# Designing a minibinder against cytochrome b5

The target was cytochrome b5, a small heme-binding electron carrier. Its site was made mostly of loops, mixing methionines, aromatic rings and histidines with a few acidic residues.

Target sequence: MAKKVSQQELASNDGKNGKPAWFAYKGKVYDVTDSSFWMDGQHMGMHDAGKDLTEELDMAPHSSENFDRDNIKLVGDLE

Starting binder, a helical chain of 70 residues: SAYFSERLIQRMGNIDPRLFGILLAELNDEDFPPEDVEKVRRYKALFRAGRISDEQMRELFMIVYAISPV

Folding the sequences together gives this model.
Amino acid sequence: MAKKVSQQELASNDGKNGKPAWFAYKGKVYDVTDSSFWMDGQHMGMHDAGKDLTEELDMAPHSSENFDRDNIKLVGDLE
Amino acid sequence: SAYFSERLIQRMGNIDPRLFGILLAELNDEDFPPEDVEKVRRYKALFRAGRISDEQMRELFMIVYAISPV
């Protein structure tokens, strides 16, 4: 059974002060703590961890198809 | 795209050069399309030297962002 992630739990994992970096996309929550592209809770300064990034990532030039990489882990379902 | 360019302008103050430098050091020529490799090499050298222009920095950032996995 997939873990359920509340909006509050998502927001608390913002990649700051030693916390894991998570984000949500199309109802799924992902952990990117170990990604070199995510530092200090931000994806190259463009996207903030701890948020639902569905709209931002759908508009970005590189697209969300890269979510199956080894350093991105599924956490669960948002709410 | 217009979305990315507008977002980059809005977020330029949030881009930490030290953290970007760490990311650049982890990327190799093989990570980039062949047509970008010479430009990336030159712009990396300018970045490390502290001589990269704002326009060159935006170009380098766009190339790296385009290959990012997320």
């Amino acid at each position: 059974m997939a873990k359920k992630v509340s909006q509050q739990e998502l927001a608390s994992n913002d990649g700051k002060n030693g916390k894991p970096a998570w984000f949500a996309y199309k109802g799924k929550v992902y952990d990117v703590t170990d990604s070199s592209f995510w530092m200090d809770g931000q994806h190259m300064g463009m996207h903030d961890a701890g948020k639902d990034l569905t709209e931002e990532l759908d508009m970005a030039p590189h697209s969300s198809e890269n979510f199956d990489r080894d350093n991105i882990k599924l956490v669960g379902d948002l709410e | 795209s217009a979305y990315f360019s507008e977002r980059l302008i809005q977020r330029m103050g949030n881009i930490d050069p030290r953290l970007f430098g760490i990311l650049l050091a982890e990327l190799n020529d093989e990570d980039f399309p062949p047509e970008d490799v010479e430009k990336v090499r030159r712009y990396k050298a300018l970045f490390r030297a502290g001589r990269i222009s704002d326009e060159q920095m935006r170009e380098l950032f766009m190339i790296v962002y385009a290959i990012s996995p997320v």

All structures and binding changes came from computation, and none was checked by experiment. Each design was made from, and compared with, the best binder so far, called the parent. Substitutions always refer to the binder.

## 1. E26→V/L27→M/F61→S

E26 hydrogen-bonded to target S36, L27 grazed target F37, and F61 rested on target M44 and M46. My guess from the prediction was that this set weakened binding. No reliable binding mode emerged. Serine would leave the methionines less covered, but its effect was not isolated.

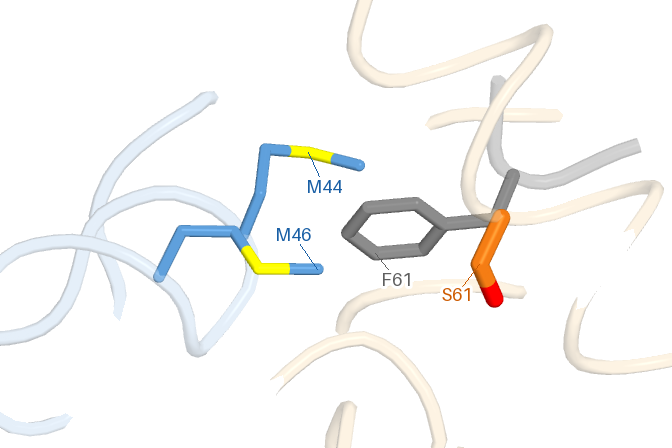
F61→S beside target M44 and M46, with the old side chain gray, the new one orange and target residues blue. Each close-up shows one of several predicted models, with close polar atoms joined by dashes; a bond that most other predictions lack is treated as absent in the text.

## 2. L8→M/N14→G/I15→Y

L8 lay against target M46, while N14 brushed target Q42 and G45, and I15 brushed target M44 and G45. Once these substitutions were introduced, the binder became tighter in the prediction, and this design became the parent.

M8 kept the M46 contact, G14 made no lasting contact, and Y15 settled over M44 and G45. A broad ring plausibly suits the backbone that glycine leaves exposed, though the credit was shared.

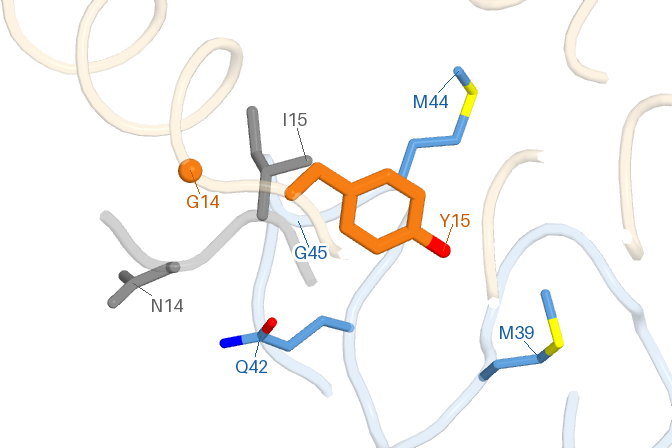
I15→Y and N14→G near target M39, Q42, M44 and G45.

## 3. F4→N

F4, near the binder's N-terminus, leaned on target M46 and P61. Basically, F4→N pushed predicted binding downward. Asparagine held no contact, probably being too short and polar for this greasy patch.

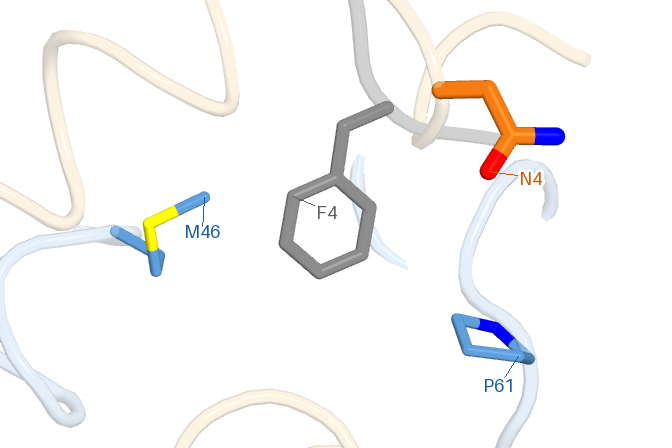
F4→N beside target M46 and P61.

## 4. F20→V

F20, in the second helix, reached target M44. With F20→V, affinity was expected to decrease. Valine lost that contact, apparently lacking the reach. Binder L19 moved against M44, but Y15 came away from target M44 and G45.

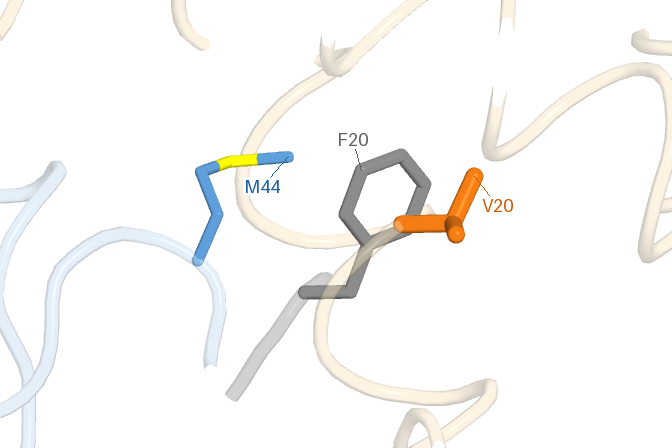
F20→V beside target M44.

## 5. V70→T

The C-terminal V70 nestled among target F23, W38, L57 and F67, its backbone hydrogen-bonding to target H62. If I had to sum up the prediction for V70→T, it would be far worse. No convincing complex formed. Threonine has nearly valine's shape, so the likely cost was placing a hydroxyl in a nonpolar pocket.

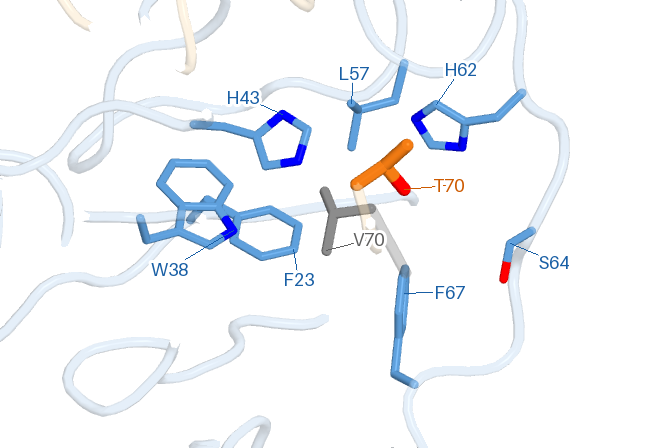
V70→T overlaid on the parent complex, among target F23, W38, L57 and F67.

## 6. F4→V/R7→V/Y65→F

F4 covered target M46 and P61, and R7 had no stable contact. Y65, in the fourth helix, sat among target H43, M44, M46, H47, A60, P61 and H62, hydrogen-bonding to H47. Within the binder, these changes sharply decreased computed affinity, leaving the binding mode uncertain. Losing the tyrosine hydroxyl may have mattered, but so may shrinking F4.

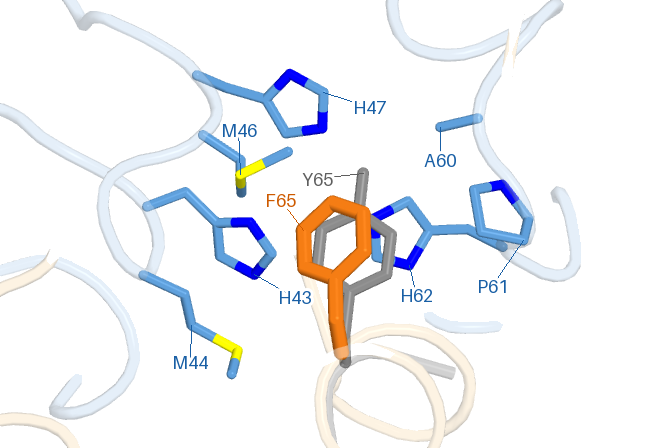
Y65→F among target H43, M44, M46, H47, P61 and H62.

## 7. Y15→M/L19→I/E26→D

Y15 covered target M44 and G45, L19 touched target M39, and E26 bonded to target S36. My reading of the prediction was that this combination greatly weakened binding. The binder found no dependable placement, perhaps because a flat ring and some side-chain reach were lost together.

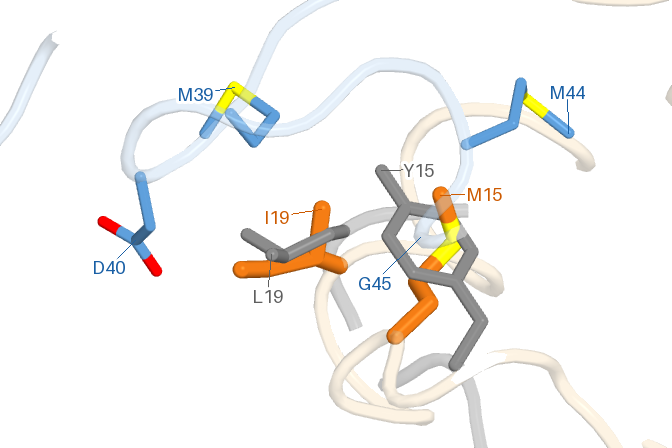
Y15→M and L19→I near target M39, D40, M44 and G45.

## 8. M8→Q/Y15→N/A49→K/F61→R

M8, Y15 and F61 together covered target M44, G45 and M46, while A49 made no regular contact. With these substitutions in place, the modelled binder became much weaker. Its position was unresolved, plausibly because polar groups now faced the methionines.

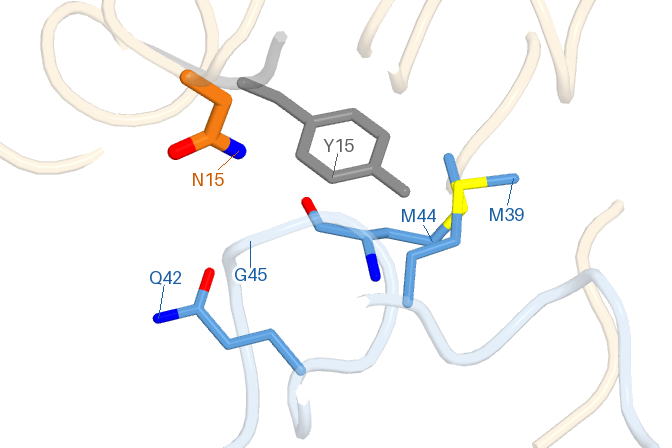
Y15→N near target M39, Q42, M44 and G45.

## 9. F61→L/S68→N/P69→Y

F61 met target M44 and M46. In the binder's tail, S68 touched target F37 and hydrogen-bonded to target H43, and P69 met target F37, R69 and I72. Essentially, this set drove predicted binding far down. No credible complex resulted. Bulkier, less constrained tail residues might have unseated binder V70.

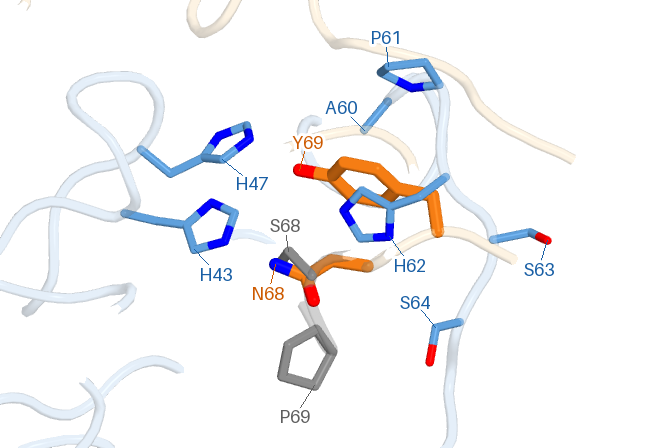
P69→Y and S68→N overlaid on the parent complex, near target H43, H62 and S63.

## 10. M12→V/R51→K/F61→R/S68→A

M12 skimmed target M46, and R51 had no lasting contact. F61 lay on target M44 and M46, and S68 on target F37 and H43. With this combination, affinity was expected to fall steeply. The models gave no trustworthy arrangement. Arginine beside the methionines and the missing serine hydroxyl were both plausible causes.

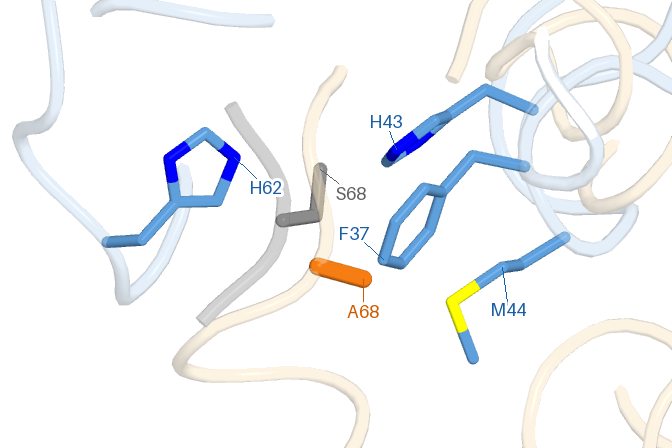
S68→A overlaid on the parent complex, near target F37, H43, M44 and H62.

## 11. R11→S/M12→Y/E26→L/F61→Y

R11 hydrogen-bonded to the target's G45 backbone, lay along target M46 and formed a salt bridge with target D48. M12 skimmed M46, E26 bonded to target S36, and F61 covered target M44 and M46. In a word, the predicted result was worse.

S11 kept the backbone bond but lost M46 and D48, and Y12 held no contact. L26 rested on S36, while Y61 touched M44 and bonded to its backbone. Thinner coverage of M46 may have contributed, even though binder R7 moved onto it.

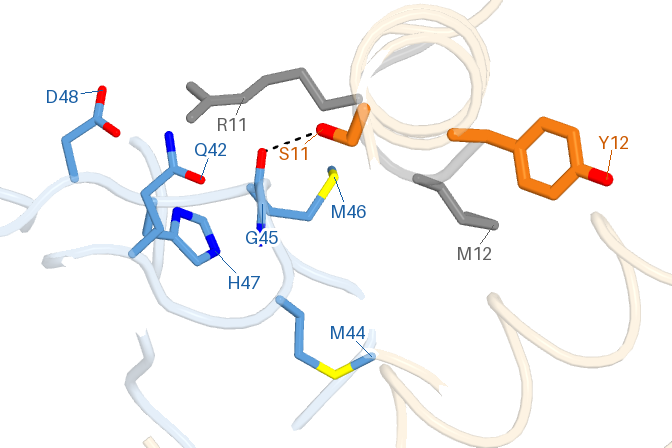
R11→S and M12→Y near target M44, G45, M46 and D48.

## 12. Q10→E

Q10, in the first helix, had no persistent target contact. This change increased computed affinity, and the design became the parent.

E10 made no lasting contact either. Elsewhere, binder V64 gained target F37, P69 shifted to target H62, and S68 bonded to target H43 through its backbone instead. These contacts did not explain how the substitution helped.

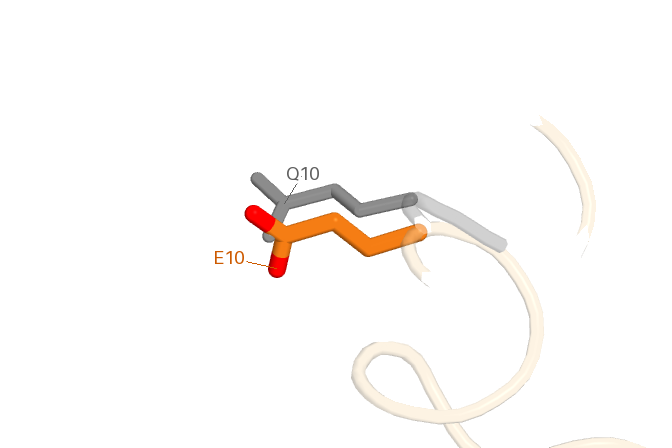
Q10→E, with no target residue close enough to draw.

## 13. R11→K/Y15→F/F20→I/L23→F

R11 engaged target G45, M46 and D48, and Y15 covered target M44 and G45. F20 touched M44, and L23 met target S36, F37 and M44. Going by the prediction, I judged that these substitutions weakened binding considerably.

K11 retained only M46, F15 merely grazed M44, and I20 lost contact, as valine had. F23 on the binder reached target F37, M39 and M44, but binder V64 disengaged. Even conservative swaps seemed able to spoil the fit collectively.

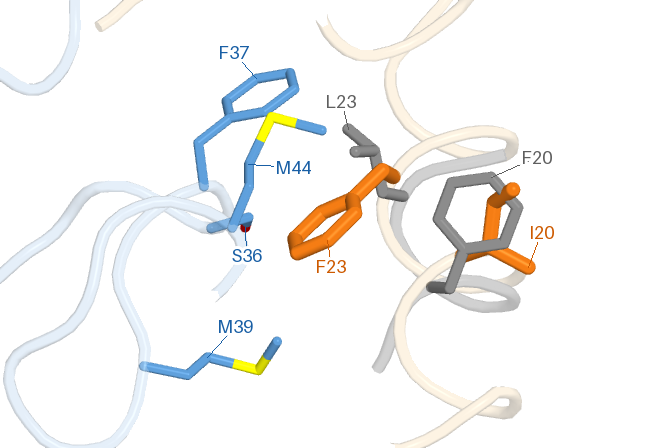
L23→F and F20→I near target S36, F37, M39 and M44, with the parent overlaid on the new pose.

## 14. E26→K

E26, in the second helix, hydrogen-bonded to target S36. Once E26→K was introduced, the binder was predicted to be neither tighter nor weaker, so the parent stayed. Lysine only brushed S36, suggesting that the original hydrogen bond contributed little.

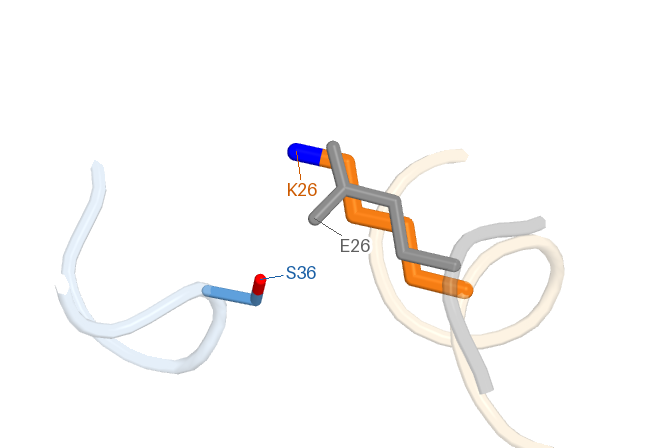
E26→K beside target S36.

## 15. Y15→M/F20→M/S68→N

Y15 and F20 both met target M44, with Y15 also covering target G45. S68 touched target F37, and its backbone bonded to target H43. Put simply, this set pushed modelled binding far downward.

Neither methionine held a contact. N68 preserved serine's interactions and added a hydrogen bond to target R69, which apparently could not offset losing both rings.

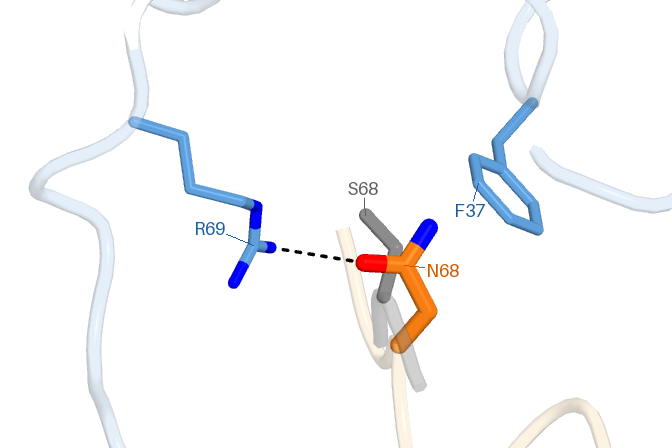
S68→N beside target F37 and R69.

## 16. Y15→F/F61→L/V64→E

Y15 lay over target M44 and G45, F61 over target M44 and M46, and V64 over target F37 and M44. Given these substitutions, affinity was expected to drop heavily. No well-defined complex emerged. A carboxylate against the nonpolar F37 and M44 was my main suspect, though it was not tested alone.

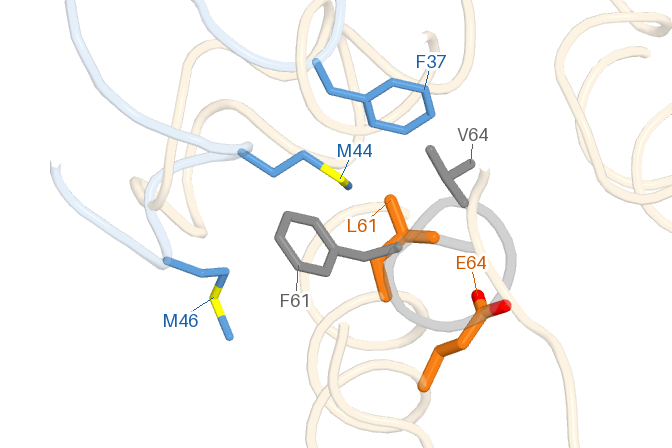
V64→E and F61→L overlaid on the parent complex, near target F37, M44 and M46.

## 17. M12→L/L19→K/E26→K/F61→H

M12 touched target M46, L19 target M39, E26 target S36, and F61 target M44 and M46. Summed up in a word, the prediction was better, and this design became the parent.

L12 spanned M44 and M46, while K19 kept M39 and gained a salt bridge with target D40. K26 only grazed S36, and H61 only grazed M44. Binder R11 traded its salt bridge with target D48 for a bond to the M46 backbone. E26→K had been neutral alone, so the gain probably lay among the other substitutions.

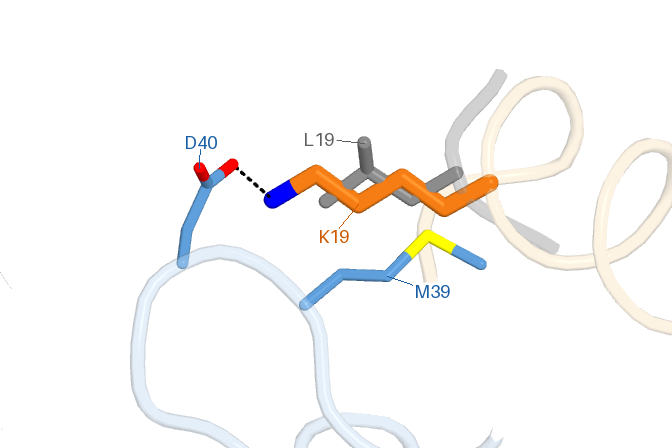
L19→K beside target M39 and D40.

## What this target wants from a binder

Design 17 was the best overall, with a confidently modelled interface and far better predicted binding than the start. It carried L8→M/Q10→E/M12→L/N14→G/I15→Y/L19→K/E26→K/F61→H.

Final sequence: SAYFSERMIERLGGYDPRKFGILLAKLNDEDFPPEDVEKVRRYKALFRAGRISDEQMRELHMIVYAISPV

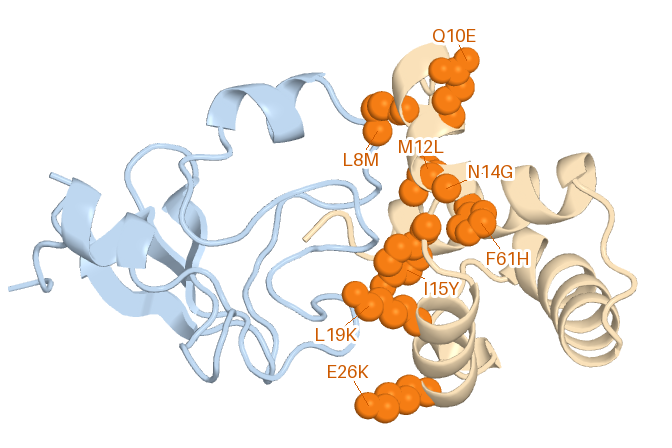
The final complex, with the target pale blue, the binder pale orange and side chains differing from the start as orange spheres.

The predictions favored nonpolar coverage of target F37, M44, M46 and P61. Single substitutions gave the clearest evidence, supporting large hydrophobic side chains at binder positions 4 and 20, and valine at 70 for the pocket around target F23, L57 and F67.

Combined substitutions and contacts pointed more tentatively to tyrosines at binder positions 15 and 65, and aliphatic or methionine side chains at 8, 12, 23 and 64. They also favored R11 bonding to the target backbone and K19 reaching across target M39 to D40. Binder E10 was favored for unclear reasons, position 26 tolerated charge reversal, and position 61 did not require phenylalanine.

Above all, the predictions argued against shortening the side chains at binder positions 4 and 20, or bringing a polar group into the pocket that holds V70.